# Shaping a minibinder against a LysR substrate-binding domain

The target was a LysR substrate-binding domain-containing protein from Gammaproteobacteria, and the sequence used may cover just one domain. Its binding site spanned helices, strands and loops, mixing aromatic and aliphatic side chains with charged ones.

Target sequence: MSSIHPSRNELARKLEEVPLGLFAAPDYIERMGMPSSLAELKTHRCILFLIPSTGRALPWQLCEGGVDVDWMPEAALEVTDDPLGVVSLAESGLGICQAYDFIVAERIARGTLVEIMPETARAPARFFADLCPP

Starting minibinder, 83 residues: GKSLEELLEEFVEDFLYDAKKRGLKPTKEEVRKELEEVLKEKFGDDEDRKEAFLLSLMSNEPEKKILRELVYERVKEEKEKAQ

All structures and outcomes here are predictions, with no experimental measurements behind them.

At the start, binder helix 3 lay across target F49, I51, P83, Y100 and F102, while helix 4 ran along the target helix bearing R8, L11 and L15. Each design was made from, and compared with, the best one so far, called the working design. Mutations always refer to the binder.

## Helices 2 and 4

The first design combined E41→K in helix 2 with E63→M in helix 4, and predicted affinity was higher. Binder E63 had rested against target F102. Methionine kept that contact and reached target V18 as well, while binder N60 gained a hydrogen bond to the backbone of F102. A flexible, nonpolar side chain plausibly suited this greasy patch better than a carboxylate. Position 41 went from having no steady partner to placing a positive charge near target R8, hardly an obvious benefit. The effects could not be separated, and both mutations were carried forward.

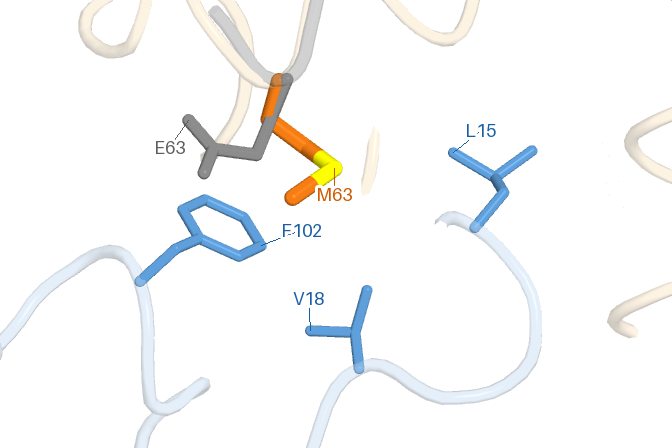
E63→M beside target L15, V18 and F102, with the old side chain in gray, the new one in orange and target residues in blue. In every panel, a dashed line is a polar contact in that particular model; some don't hold up in repeat predictions, and the text doesn't count them.

Pairing K42→E with E73→G gave far lower predicted affinity. Binder K42 had hydrogen-bonded to the backbone of target L15, whereas glutamate lay against target R126 and F127 and bonded to the latter's backbone. E73 had only grazed the target, and glycine made no lasting contact, but glycine also tends to destabilize helices. Elsewhere, binder S56 left target F102 and binder I66 left target K14, suggesting a shifted fit. Either mutation could have been responsible, and neither was kept.

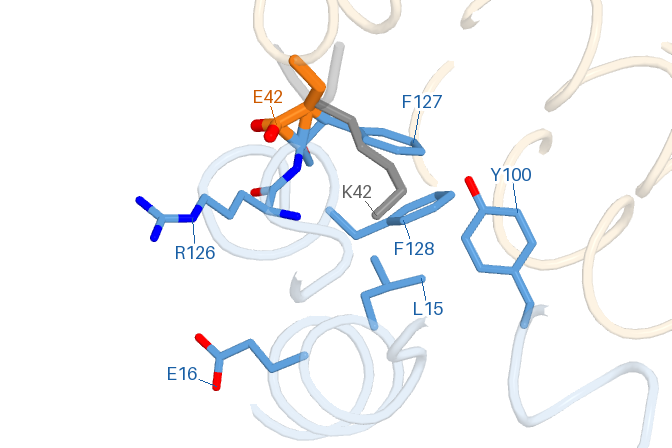
K42→E with target L15, E16, R126 and F127.

## Along helices 3 and 4

With L55→F in helix 3, predicted affinity was lower. Leucine had fitted against target F49, P52 and P83; phenylalanine kept the prolines but lost F49. The larger, rigid ring may have been awkward to accommodate here, and leucine stayed.

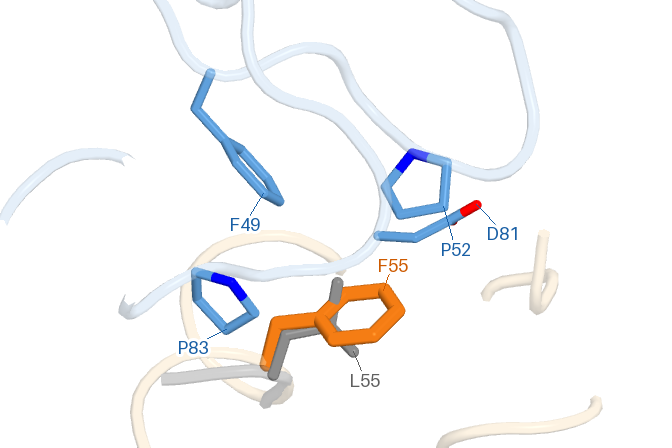
L55→F among target F49, P52, D81 and P83.

E51→N and E77→K together left predicted affinity about the same. In helix 3, asparagine still touched target I51 but gave up the glutamate's hydrogen bonds to target S53. In helix 4, lysine still lay against target R8, although a salt bridge became a meeting of like charges. Both changes looked costly on paper, so these polar interactions may have contributed little, as is common where water competes for them. The working design was unchanged.

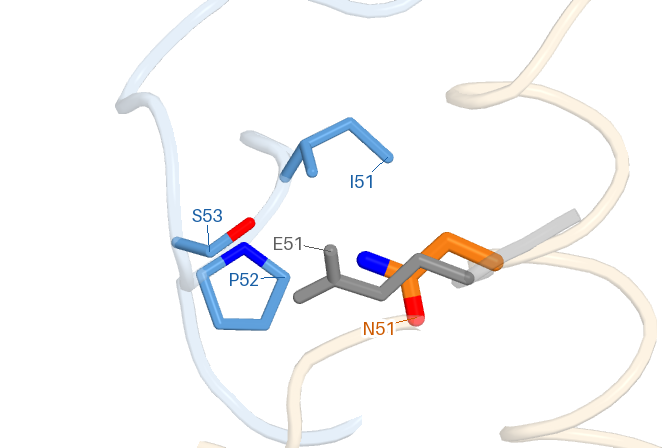
E51→N next to target I51, P52 and S53.

The next design carried I66→V and K81→E, both in helix 4, with no real change in predicted affinity. Valine, one carbon smaller than isoleucine, reached the same target residues, L11, K14 and L15. Position 81 had no regular contact with the target in either form. Neither mutation was adopted.

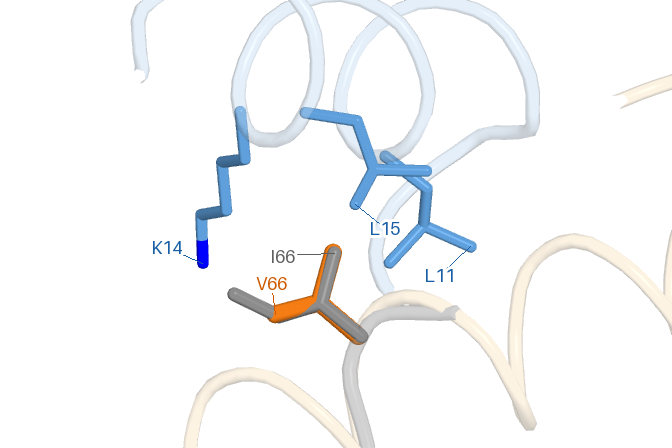
I66→V facing target L11, K14 and L15.

## Helix 3 and the surface around target F49

Predicted affinity was higher with A52→F. The binder's alanine had reached only target F49, but phenylalanine also met target L58, P83 and Y100, and binder S56 picked up a contact with Y100. The ring probably filled a hydrophobic hollow that a methyl group had left mostly empty. As the sole mutation it could take the credit, and it joined the working design.

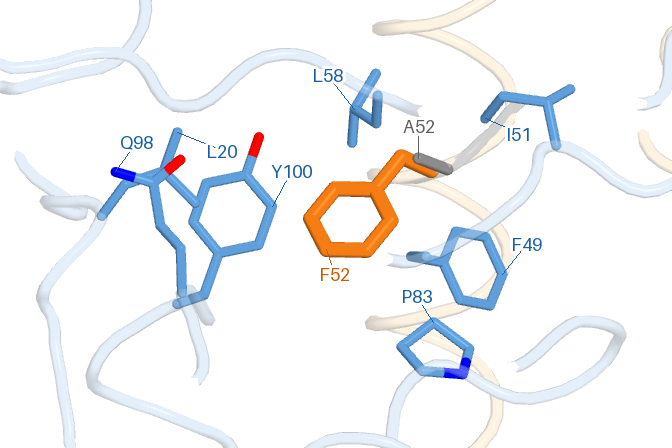
A52→F among target F49, L58, P83 and Y100.

When F52→E was combined with N60→E, predicted affinity was far lower. Glutamate at 52 still touched target F49, L58 and P83 but lost Y100, and holding a charge among those nonpolar groups was probably expensive. At position 60, in the loop after helix 3, glutamate lay against target F102 and I103 without the asparagine's hydrogen bond to the F102 backbone. Binder S56 also came away from target Y100 and F102. Each mutation's share of the damage was unclear, and both were discarded.

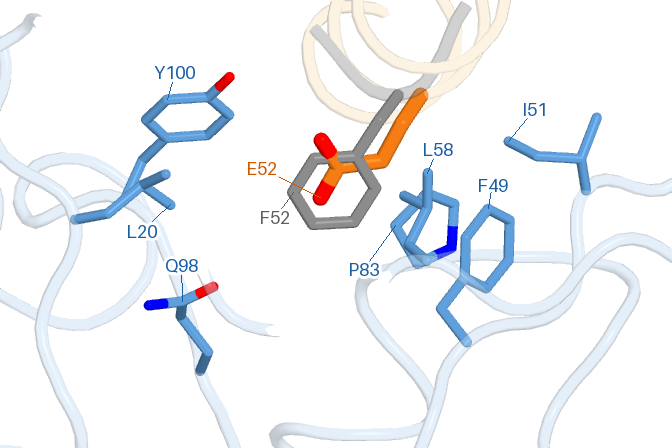
F52→E with target F49, L58, P83 and Y100.

## The rim of the interface and helix 1

A design with S59→Q and E73→L had much the same predicted affinity as the working design. At the end of helix 3, glutamine preserved the serine's contact with target L84 and added a hydrogen bond to target D82. Leucine at 73 settled against target R8, which glutamate had only brushed. The extra contacts brought no evident net benefit, and the pair was set aside.

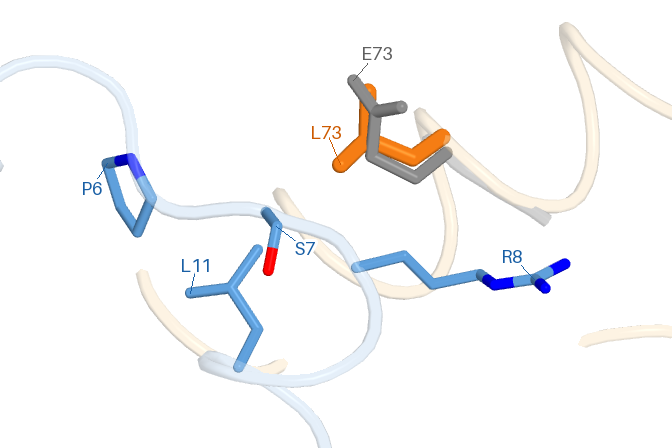
E73→L near target P6, S7, R8 and L11.

D18→F, in helix 1, also made little difference to predicted affinity and was not retained. Neither aspartate nor phenylalanine engaged the target consistently, so this ring, unlike the one at 52, had no target surface to cover.

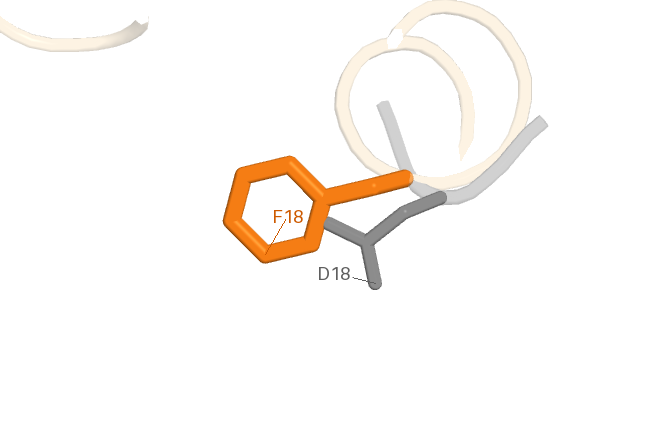
D18→F, with no target residue close enough to be drawn.

On its own, S59→Q left predicted affinity essentially level. Glutamine again touched target L84 and hydrogen-bonded to target D82, this time bonding to the L84 backbone too. Such bonds may simply have replaced ones to water, while restraining a longer side chain. Serine remained in place.

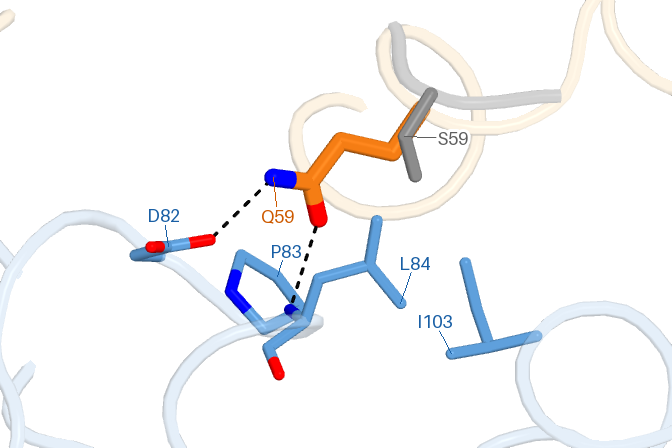
S59→Q beside target D82, P83, L84 and I103.

## The binder loop and the target's prolines

Lower predicted affinity followed N60→W. Tryptophan leaned on target F102, as asparagine had, but the hydrogen bond to that residue's backbone disappeared. The earlier glutamate at 60 had lost the same bond, suggesting that a compact amide suited this spot, though tryptophan's bulk may also have mattered. The working design kept N60.

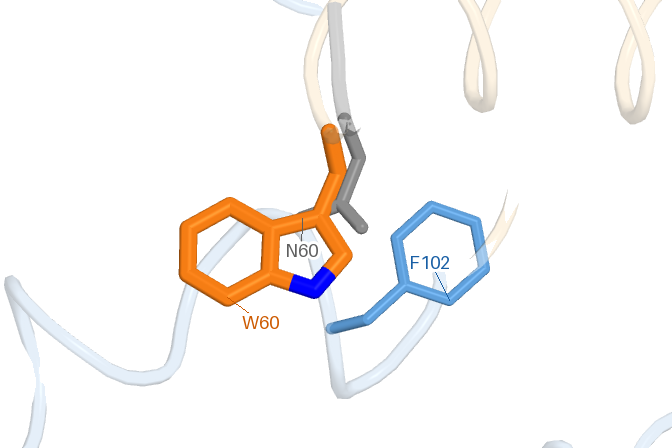
N60→W next to target F102.

For L55→P, predicted affinity was roughly unchanged. Proline held on to target P83 but lost F49 and P52, while new polar contacts appeared elsewhere, including a salt bridge from binder R49 to target D70. These might have compensated, but the contacts did not clearly explain why a helix-breaking residue was tolerated. Since proline and phenylalanine both lost target F49, bulk seemed the likelier reason for the earlier drop with L55→F. Proline was not carried forward.

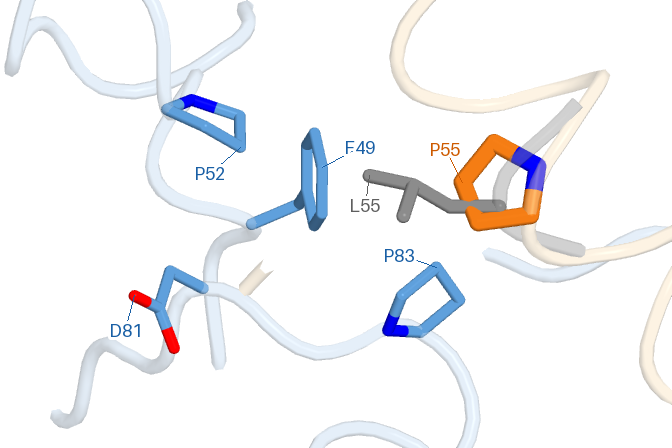
L55→P among target F49, P52, D81 and P83.

## Around target Q61 and R8

R49→Q, early in helix 3, produced no appreciable shift in predicted affinity. The binder's arginine had lain along target L58 and Q61 and hydrogen-bonded to the backbone of target P59. Glutamine kept the packing without the bond, implying that the bond was dispensable. The mutation was not taken up.

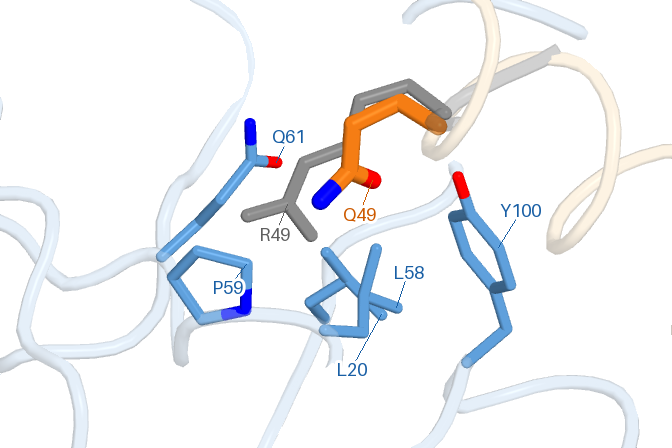
R49→Q with target L58, P59 and Q61.

Over in helix 4, E77→I lowered predicted affinity and was dropped. Isoleucine still touched target R8 but could not form the glutamate's salt bridge with it. That loss alone was an incomplete explanation, because the design containing E77→K had also lost the bridge and held level. One possibility was that this position preferred a long, polar, helix-friendly side chain to a nonpolar, β-branched one.

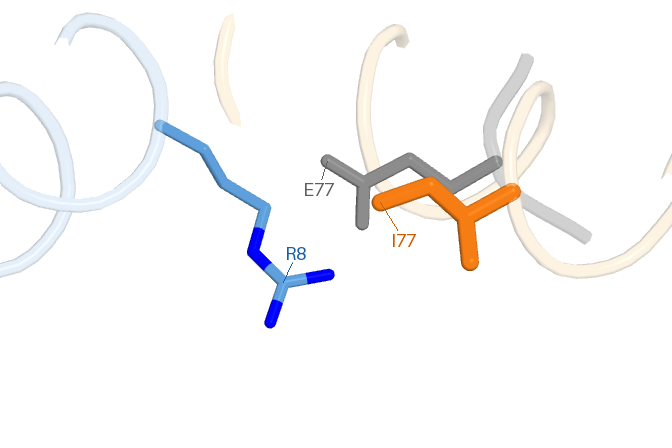
E77→I facing target R8.

Predicted affinity stayed about the same with R49→Y. Tyrosine reproduced the arginine's contacts with target L58, P59 and Q61, reached target L20 and hydrogen-bonded to target Q98. Meanwhile binder S56 lost touch with target Y100, which may have offset those gains. Arginine was retained.

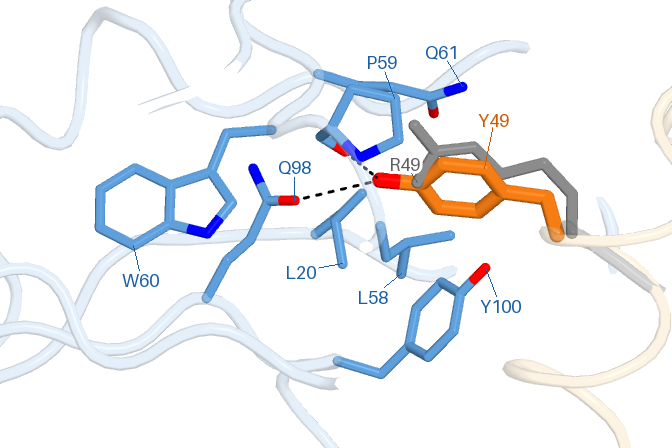
R49→Y among target L20, L58, P59, Q61 and Q98.

Combining R49→K with S59→Q likewise gave similar predicted affinity. Lysine kept target Q61, lost L58 and the bond to P59, and formed a salt bridge with target D70 while approaching the positive charge of target R122. Glutamine at 59 added target I103 to the existing L84 contact. Gains and losses may have cancelled, and neither mutation was kept.

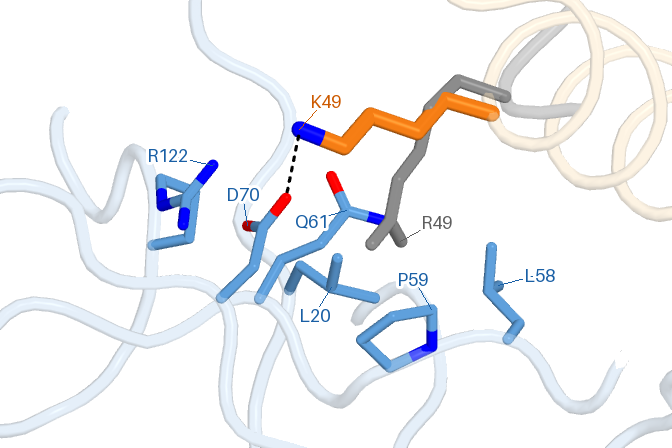
R49→K with target L58, P59, Q61, D70 and R122.

## The whole interface

The best design overall carried E41→K, A52→F and E63→M. Its predicted affinity was far higher than that of the starting binder, and its interface was modelled with confidence.

Final sequence: GKSLEELLEEFVEDFLYDAKKRGLKPTKEEVRKELEEVLKKKFGDDEDRKEFFLLSLMSNEPMKKILRELVYERVKEEKEKAQ

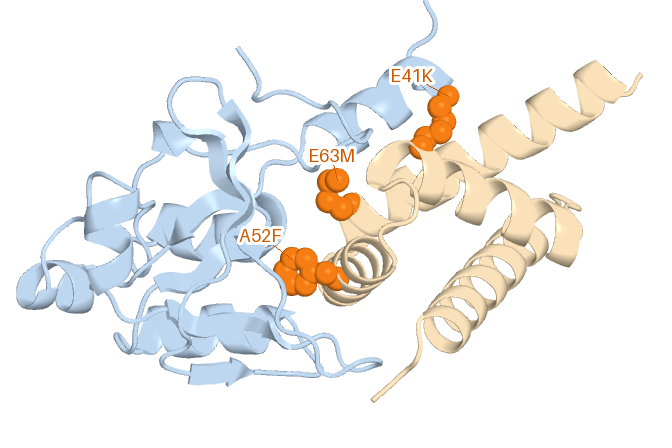
The final complex, with the target in pale blue, the binder in pale orange and side chains that differ from the start as orange spheres.

Against this target, the predictions most clearly favored a large hydrophobic side chain at binder position 52, with phenylalanine seated among target F49, L58, P83 and Y100. They also favored asparagine at 60, bonding to the backbone of target F102. Methionine at 63 looked well matched to target V18 and F102, although it was only introduced alongside K41. Binder I66 and L70 supplied nonpolar cover for target L11 and L15, with valine tolerated at 66. Binder positions 49 and 59 accepted substitutions, but extra polar contacts there did not raise predicted affinity.

The predictions argued against bulky aromatics at binder positions 55 and 60, and against isoleucine at 77, where a long, charged side chain fared better. The combinations they disfavored most were glutamates at 52 and 60, and glutamate at 42 with glycine at 73.